# Reshaping a nanobody interface against a coil containing protein

## The starting design and how it sits

The starting design is a 119-residue nanobody set against a mostly helical surface of its target, Coil containing protein. The sequence used here may be just one domain of that protein. All structures are computed, so read every effect on binding as a prediction, not a measurement.

Target sequence: MNALQIAANPTFQAIAIQEALETLSSDTGIAVTALIEQFPRNLKLQTRVAEMVAKAAEVMAESLNK

Starting nanobody: DVQLVESGGGLVQAGGSLRLSCAASGFTFSKYAMYWGRQAPGKGREWVSGISYNGDVTYYADSVKGRFTISRDNAKNTLYLQMNNLKPEDTALYYCARPAGMTSDDIYWGQGTQVTVSS

Predicted complex (target, then binder):
């Protein structure tokens, strides 16, 4: 399974989005529940989370080739 | 030091069941999603199943859906894979993995536990 297939998997996306928001909560001090509420309307947050999810998918795919 | 130690593998006849365990240490287990992967003889590795940090979201490869159940016990730092209706094509080395966290590029793999399904 390559990085595009992993990134497109809706269950992987759900897991990775959840982890990204927890990480951003820890980094910013903003409660994860507040980030979840903002997410649909906060384009900067959506963009950052999408970058984190794409990176995670790349790492997951590369690990299969090692 | 992150350590992942799998157990519960063995030889089982087709149609049988096994339950794999993965004991985790060296990190805050309850903060990480966890995955099971496998590698059959002469084949590449593949992801089998995954579970979110709190257990609310689960992933299964199409080949195992309806037969395998991933679970976790965060109080015991343990990941599980219940494997039912096993088939010869499920024969593989099974390993648990902590995927890259959002703050790390490293994936940590266990050493694996062998599952052999005879026809």
């Amino acid at each position: 399974m390559n990085a595009l297939q992993i990134a497109a998997n809706p269950t992987f996306q759900a897991i990775a989005i959840q982890e990204a928001l927890e990480t951003l909560s820890s980094d910013t001090g903003i409660a994860v529940t507040a980030l979840i509420e903002q997410f649909p309307r906060n384009l900067k947050l959506q963009t950052r989370v999408a970058e984190m999810v794409a990176k995670a998918a790349e790492v997951m795919a590369e690990s299969l080739n090692k | 030091d992150v350590q992942l130690v799998e157990s519960g593998g063995g030889l089982v006849q087709a149609g049988g069941s096994l339950r794999l365990s993965c004991a985790a240490s060296g990190f805050t287990f309850s903060k990480y999603a966890m995955y099971w992967g496998r590698q059959a003889p002469g084949k590449g590795r593949e992801w089998v199943s995954g579970i979110s940090y709190n257990g609310d979201v689960t992933y299964y490869a199409d080949s195992v859906k309806g037969r395998f159940t991933i679970s976790r016990d965060n109080a015991k730092n343990t990941l599980y894979l219940q494997m039912n209706n096993l088939k010869p094509e499920d024969t593989a080395l099974y390993y648990c993995a902590r995927p890259a966290g959002m703050t790390s590029d490293d994936i940590y793999w266990g050493q694996g536990t062998q599952v052999t399904v005879s026809s």

Residues are numbered sequentially along each chain, not by an antibody scheme.

All three of the nanobody's binding loops reach the target. CDR1 meets the target's Glu19 and Met60, CDR2 lies along the stretch from Asn9 to Glu22, and CDR3 bridges the region around Ala20 and the helical stretch from Met52 to Ser63. The nanobody's framework joins in too, with Arg45, Trp47 and Trp109 resting near the target's C terminus.

Each variant is built from the best design so far, called the parent, and compared with it.

## The contact residues of CDR3 and CDR2

The first variant changes isoleucine 107 to leucine in CDR3, where the isoleucine rests against the target's Val59, Met60 and Ser63. Grafting this mutation onto the parent loosens its predicted grip. The variant cannot be placed reliably on the target, so its contacts are unknown. The two side chains differ only in branching, which suggests that shape matters here as well as hydrophobicity.

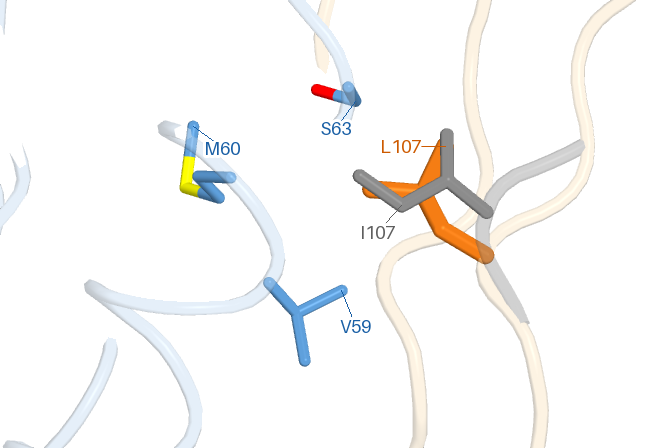
Isoleucine 107 to leucine, with the old side chain in gray, the new one in orange, and the target's Val59, Met60 and Ser63 in blue. Throughout, dashed lines are the polar contacts of just the one model drawn; the discussion ignores those that don't recur across predictions.

Next comes tyrosine 59 to arginine in CDR2, replacing a ring that lies against the target's Asn9 and Thr11. The verdict is reduced predicted binding, with no dependable model of the complex. A flexible, charged side chain may be a poor substitute for a flat ring on this uncharged patch.

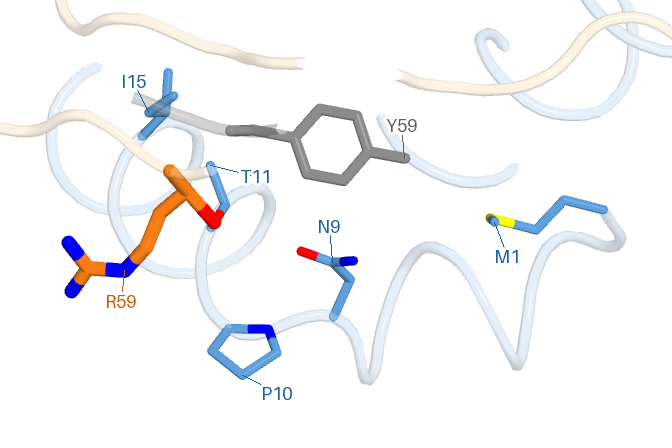
Tyrosine 59 to arginine, with target residues including Asn9, Pro10 and Thr11.

Another CDR2 variant pairs serine 52 to tyrosine with valine 57 to tryptophan. The serine hydrogen-bonds to the target's Gln18, and the valine touches its Ala14 and Ile15. The takeaway is that modeled binding deteriorates. No trustworthy pose emerges. Two large rings could crowd the helix, but neither can be blamed individually.

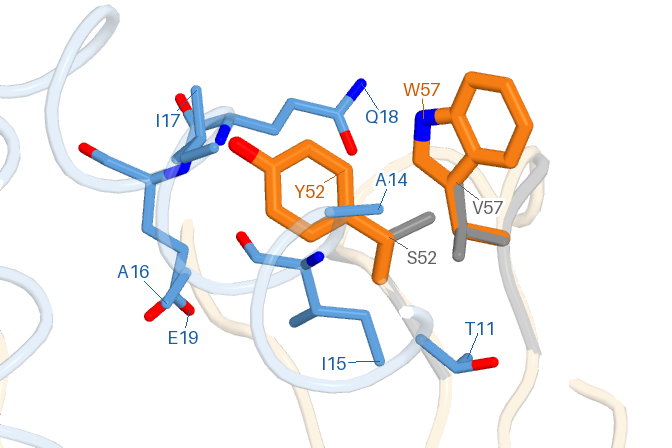
Serine 52 to tyrosine and valine 57 to tryptophan, laid onto the parent's pose near the target's Ala14, Ile15 and Gln18.

## CDR1 beside the target's Glu19 and Met60

In CDR1, tyrosine 32 to arginine replaces a residue that only grazes the target's Glu19. Adding this mutation improves the parent's predicted grip. Arg32 forms a salt bridge with that glutamate, and the likely gain comes from turning a marginal contact into a pairing of opposite charges. This variant becomes the parent.

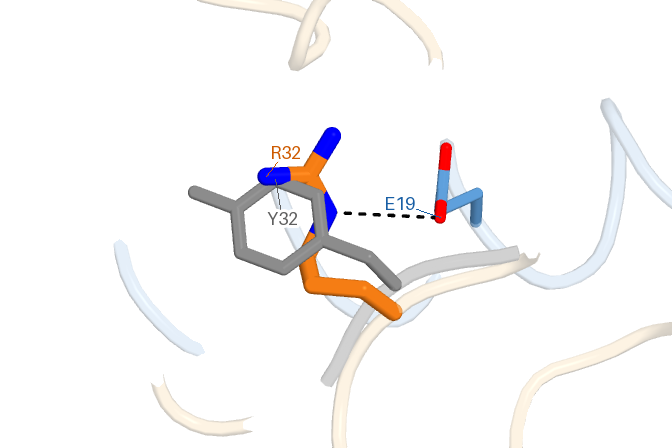
Tyrosine 32 to arginine beside the target's Glu19.

Tyrosine 35 to phenylalanine removes the hydroxyl from a nanobody ring that leans on the target's Met60. The computed verdict is reduced binding. The variant's position on the target is uncertain, so no contacts are available to explain the loss.

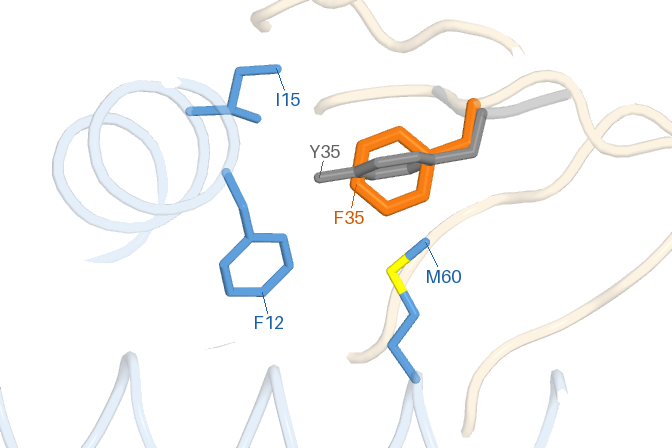
Tyrosine 35 to phenylalanine near the target's Phe12, Ile15 and Met60.

## CDR2 and CDR3 along the helices

Tyrosine 53 to threonine alters a CDR2 residue that lies across the target's Gln18 and Glu22 and hydrogen-bonds to the latter. Here the takeaway is that predicted binding improves. Thr53 hydrogen-bonds to the target's Gln18, through backbone as well as side chain, and touches Glu19. The nanobody's Lys31 also gains a hydrogen bond to the target's Ser26. The smaller residue probably lets both loops settle against the helix, and it is carried forward with Arg32.

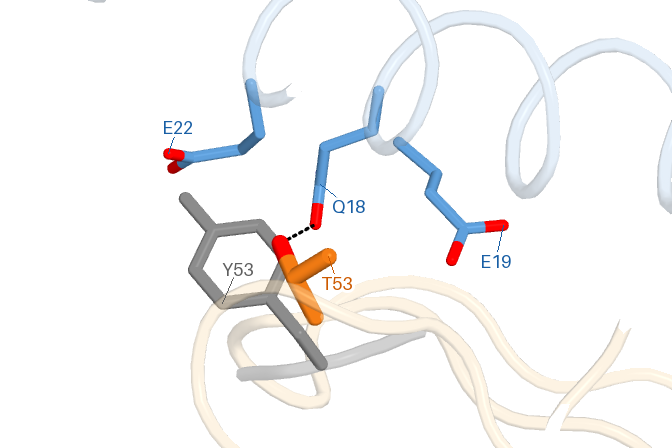
Tyrosine 53 to threonine with the target's Gln18, Glu19 and Glu22.

The next variant combines threonine 58 to serine in CDR2 with proline 99 to leucine in CDR3. The threonine scarcely reaches the target's Thr11 and Ile15, and the proline only brushes Glu19. Grafting the pair onto the parent greatly improves its predicted grip, and both mutations are kept.

Ser58 stays peripheral, while Leu99 settles against the target's Ala56 and Val59. The nanobody's Lys31 now touches Glu22 of the target, and two links seen in the starting design return: Trp47 to the target's Met60 backbone, and Asp105 to its Lys55. Some packing by the nanobody's Trp47, Ala100 and Met102 is lost. Burying hydrophobic surface under leucine is a plausible explanation, but the mutations arrive together and the credit belongs to the pair.

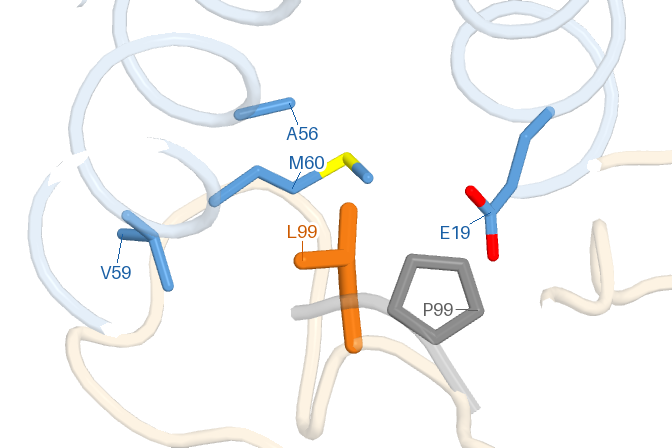
Proline 99 to leucine among the target's Glu19, Ala56, Val59 and Met60.

## Around the target's Lys55 and Met60

Aspartate 105 to valine changes the CDR3 residue that forms a salt bridge with the target's Lys55. The verdict is weaker predicted binding. Val105 makes little contact with the target's Lys55 or Val59, and the nanobody's Leu99 slips off Val59. Losing the charge pair is one candidate cause, but a branched, hydrophobic side chain may simply sit poorly at this point in the loop.

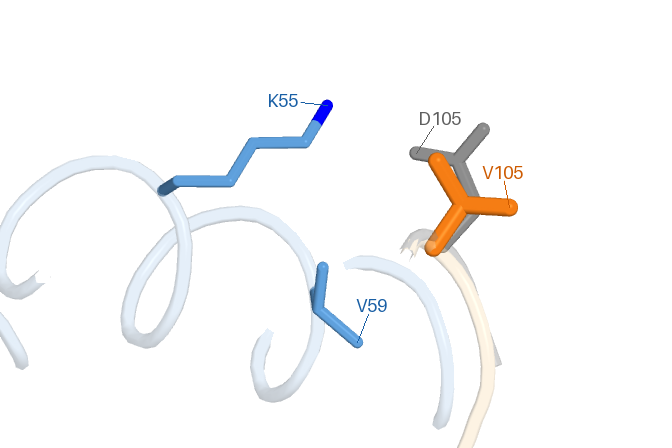
Aspartate 105 to valine beside the target's Lys55 and Val59.

Tyrosine 35 to leucine puts an aliphatic side chain in place of the CDR1 ring on the target's Met60. The takeaway is that computed binding holds roughly steady, so the parent stays. Leu35 keeps the Met60 contact, and neighboring nanobody residues gain packing against the target's Phe12 and Ala16. Meanwhile, the nanobody's Trp47 loses its hydrogen bond and Leu99 leaves the target's Val59. These gains and losses may cancel.

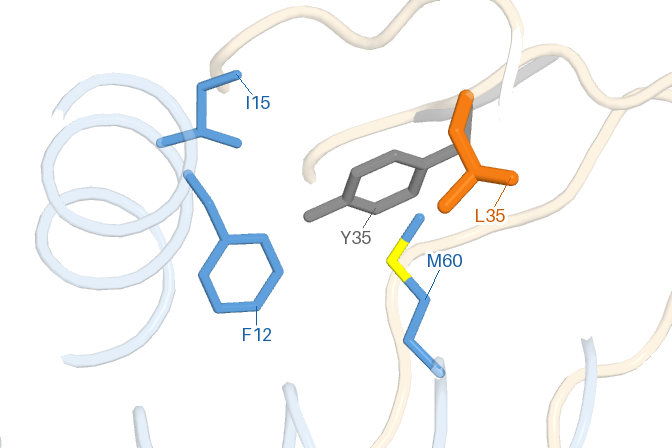
Tyrosine 35 to leucine with the target's Phe12, Ile15 and Met60.

## Where CDR1 and CDR2 meet the target

Threonine 53 to tyrosine restores the original CDR2 residue, replacing one that hydrogen-bonds to the target's Gln18 and touches Glu19. Putting it back loosens the parent's modeled grip. The ring rests on Gln18 without that hydrogen bond. In CDR1, Lys31 loses the target's Glu22 and Ser26, and Ala33 loses its backbone hydrogen bond to Glu19. Bulk in one loop appears to disturb its neighbor.

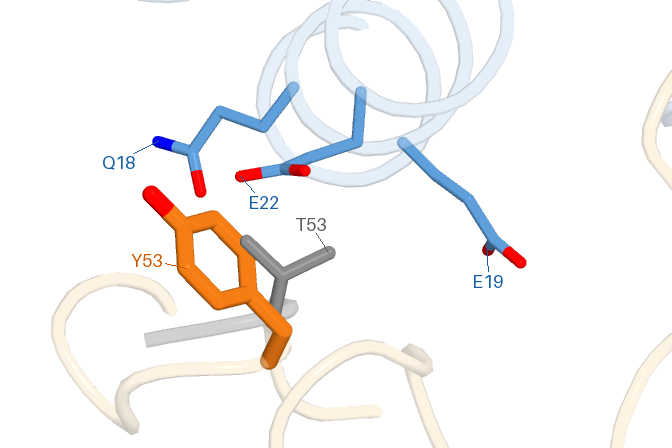
Threonine 53 to tyrosine near the target's Gln18, Glu19 and Glu22.

Arginine 32 to lysine changes the positive group that CDR1 offers to the target's Glu19. The verdict is essentially unchanged predicted binding, and the parent keeps arginine. Lysine makes the same salt bridge, with some packing exchanged elsewhere. Positive charge therefore seems to matter more than the group that carries it.

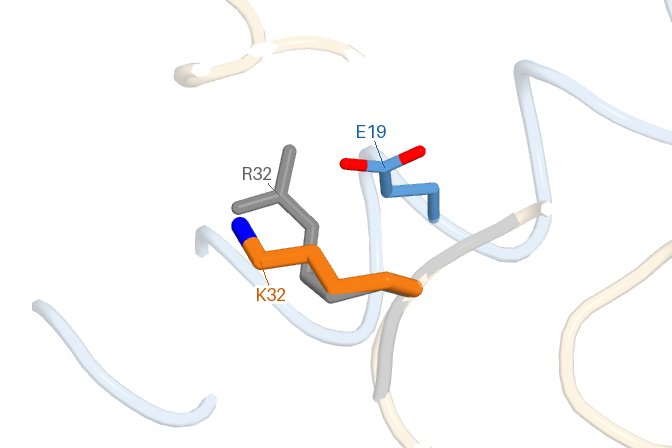
Arginine 32 to lysine beside the target's Glu19.

Threonine 53 to tyrosine now comes with serine 58 to threonine, returning CDR2 to its starting sequence. Thr53 engages the target's Gln18 and Glu19, while Ser58 just skims Thr11 and Ile15. The takeaway for this pair is that predicted binding deteriorates. Thr58 remains marginal, Tyr53 lies on Gln18, and the nanobody's Lys31 and Ala33 again lose their hydrogen bonds. The tyrosine alone could account for this, leaving the role of position 58 unresolved.

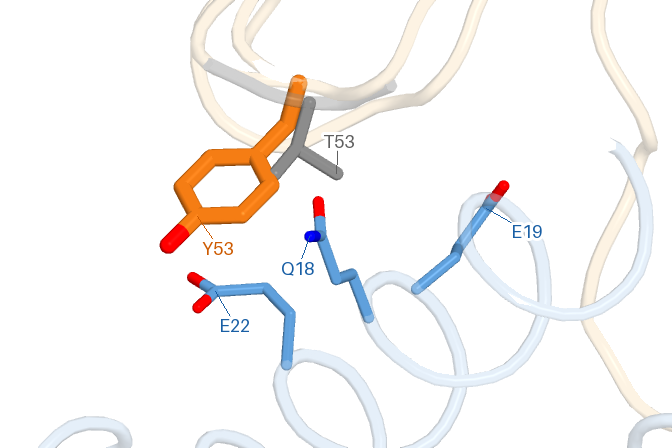
Threonine 53 to tyrosine in this paired variant, with the target's Gln18, Glu19 and Glu22.

Tyrosine 35 to glutamine offers the target's Met60 a polar amide in place of the CDR1 ring. Grafted onto the parent, it weakens the predicted grip. Gln35 still touches Met60, and new packing appears on the target's Met1 and Phe12. However, the nanobody loses the Trp47 hydrogen bond, along with contacts from Lys31 and Tyr59 to the target's Glu22 and Asn9. An amide probably suits this hydrophobic patch less well than leucine does, although the phenylalanine result suggests that hydrophobicity alone is not enough.

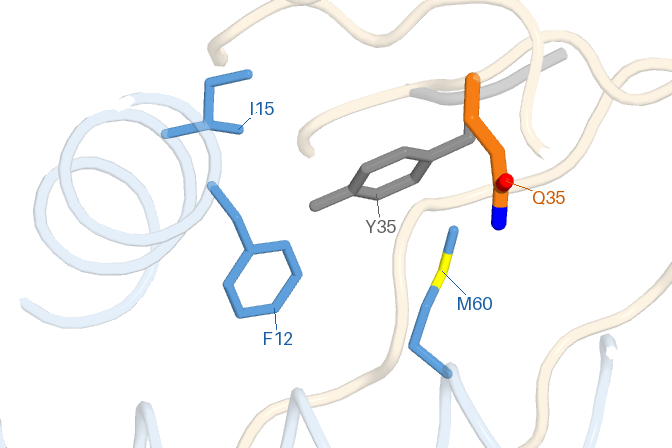
Tyrosine 35 to glutamine among the target's Phe12, Ile15 and Met60.

## CDR2 and the middle of CDR3

This variant joins threonine 53 to tyrosine with threonine 103 to serine. Thr53 contacts the target's Gln18 and Glu19, whereas Thr103 in CDR3 only approaches its Arg48, Met52 and Lys55. The modeled verdict is reduced binding. Ser103 hardly engages the target, and Tyr53 again rests on Gln18. The nanobody's Lys31 and Asp56 lose hydrogen bonds to the target's Ser26 and Gln18, and its Ser52 comes away from Ile15. Given its effect alone, the tyrosine is the likelier cause.

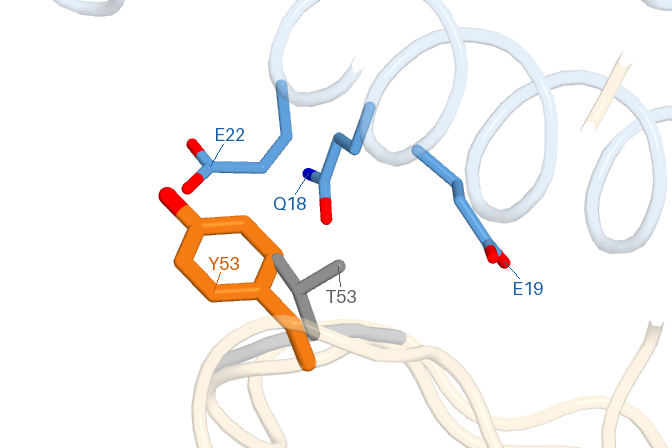
Threonine 53 to tyrosine, shown with the target's Gln18, Glu19 and Glu22.

Serine 52 to tyrosine is next paired with methionine 102 to leucine. In this parent the serine sits against the target's Ile15, and the methionine reaches among Glu19, Ala20, Thr23 and Met52. The takeaway is that predicted binding deteriorates sharply. Without a reliable pose, the cause is open: the ring may crowd CDR2, branched leucine may not fit where flexible methionine does, or both.

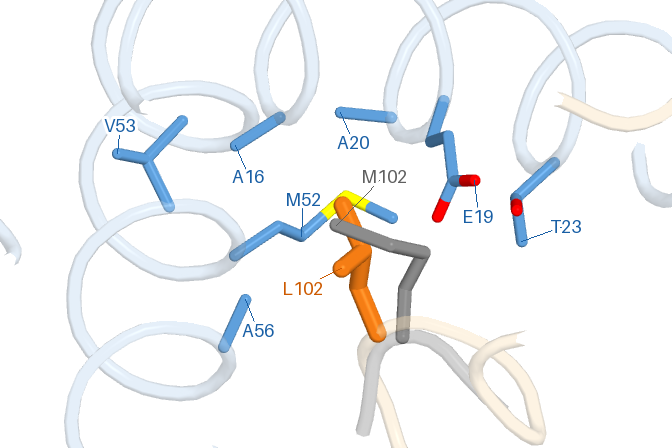
Methionine 102 to leucine, with target residues including Glu19, Ala20, Thr23 and Met52.

Serine 52 to leucine, on its own, enlarges the CDR2 side chain facing the target's Ile15. Grafting it onto the parent greatly loosens the predicted grip. Leu52 touches both Ile15 and Gln18, and CDR3 gains some packing. In CDR1, however, Lys31 loses the target's Glu22 and Ser26, and Ala33 no longer rests against Glu19. A larger residue here probably props the nanobody away from the helix, so added local contact can come at a cost elsewhere.

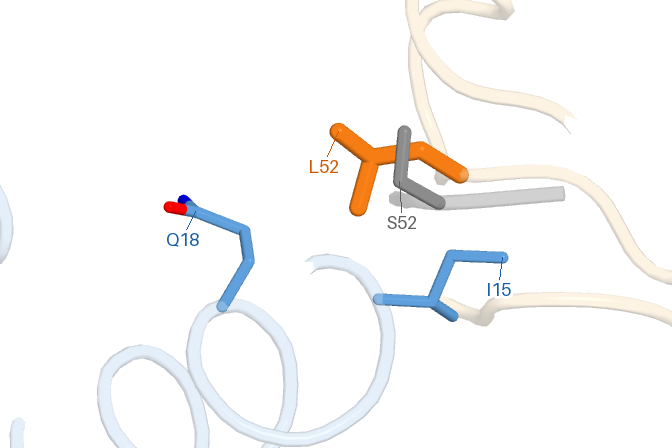
Serine 52 to leucine beside the target's Ile15 and Gln18.

## Opposite the target's Lys55 and Glu19

Aspartate 105 to glycine removes the CDR3 side chain paired with the target's Lys55. The verdict is about the same predicted binding, and the parent is retained. Gly105 has almost no contact with the target's Lys55 or Val59, and the other contacts hold. The salt bridge thus appears dispensable, which suggests that valine's penalty comes from its own shape or hydrophobicity.

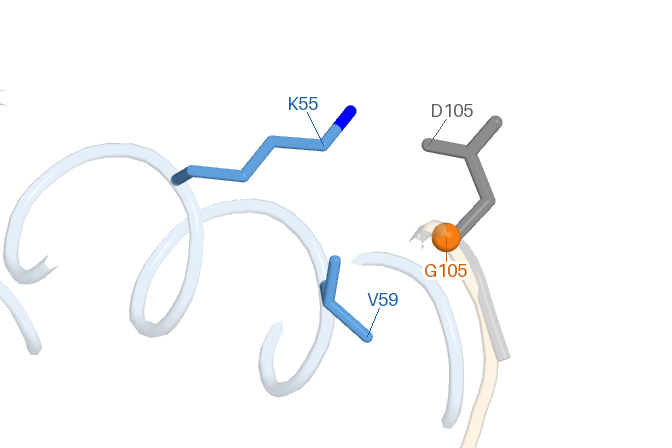
Aspartate 105 to glycine near the target's Lys55 and Val59.

Arginine 32 to tyrosine together with threonine 53 to tyrosine restores two starting residues. The arginine pairs with the target's Glu19, while the threonine touches that glutamate and hydrogen-bonds to Gln18. The takeaway is that computed binding deteriorates. Tyr32 only grazes Glu19, Tyr53 lies across the target's Gln18 and Glu22, and the nanobody's Asp56 loses its hydrogen bond. Extra CDR3 packing apparently cannot offset the lost polar contacts, in keeping with the single mutations at both positions.

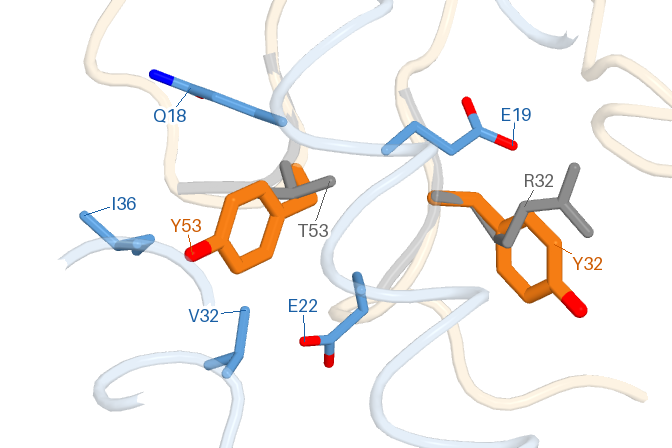
Arginine 32 to tyrosine and threonine 53 to tyrosine, with target residues including Gln18, Glu19 and Glu22.

## The whole interface

The best design carries tyrosine 32 to arginine, tyrosine 53 to threonine, threonine 58 to serine and proline 99 to leucine. It is predicted to bind far better than the starting nanobody, and its interface is modeled with confidence.

Final nanobody: DVQLVESGGGLVQAGGSLRLSCAASGFTFSKRAMYWGRQAPGKGREWVSGISTNGDVSYYADSVKGRFTISRDNAKNTLYLQMNNLKPEDTALYYCARLAGMTSDDIYWGQGTQVTVSS

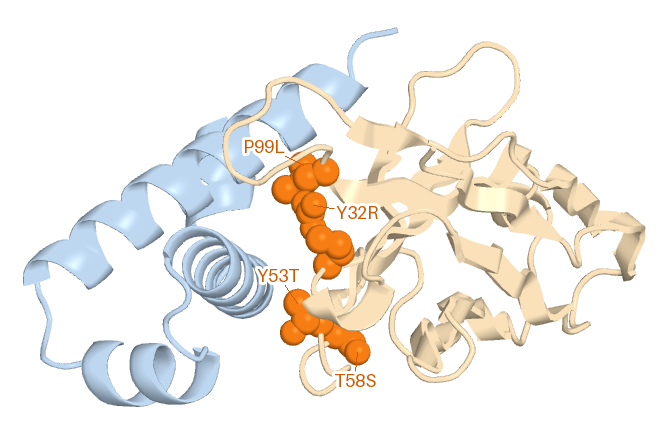
The final complex, with the target in pale blue, the nanobody in pale orange, and side chains that differ from the start as orange spheres.

Along the target's polar stretch from Gln18 to Ser26, the predictions favor charge complementarity and compact side chains. On the nanobody, that means arginine or lysine at 32 to meet the target's Glu19, threonine at 53 to hydrogen-bond with Gln18, and a small serine at 52. These choices appear to let the nanobody's Lys31, Ala33 and Asp56 make their own hydrogen bonds.

On the hydrophobic surface from the target's Ala56 to Leu64, the predictions favor nonpolar side chains of particular shapes: the nanobody's Ile107, tyrosine or leucine at 35, and Leu99, whose benefit is seen only together with Ser58. Tyrosine is preferred to arginine at nanobody position 59. Its Trp47, Val57 and Met102 also line the interface, though none is tested alone, and position 105 accepts either aspartate or glycine.

The predictions argue against bulk at nanobody positions 52 and 53, phenylalanine or glutamine at 35, valine at 105 and leucine at 107. Overall, they favor a binder that covers the hydrophobic surface while keeping CDR1 and CDR2 close to the polar side of the site.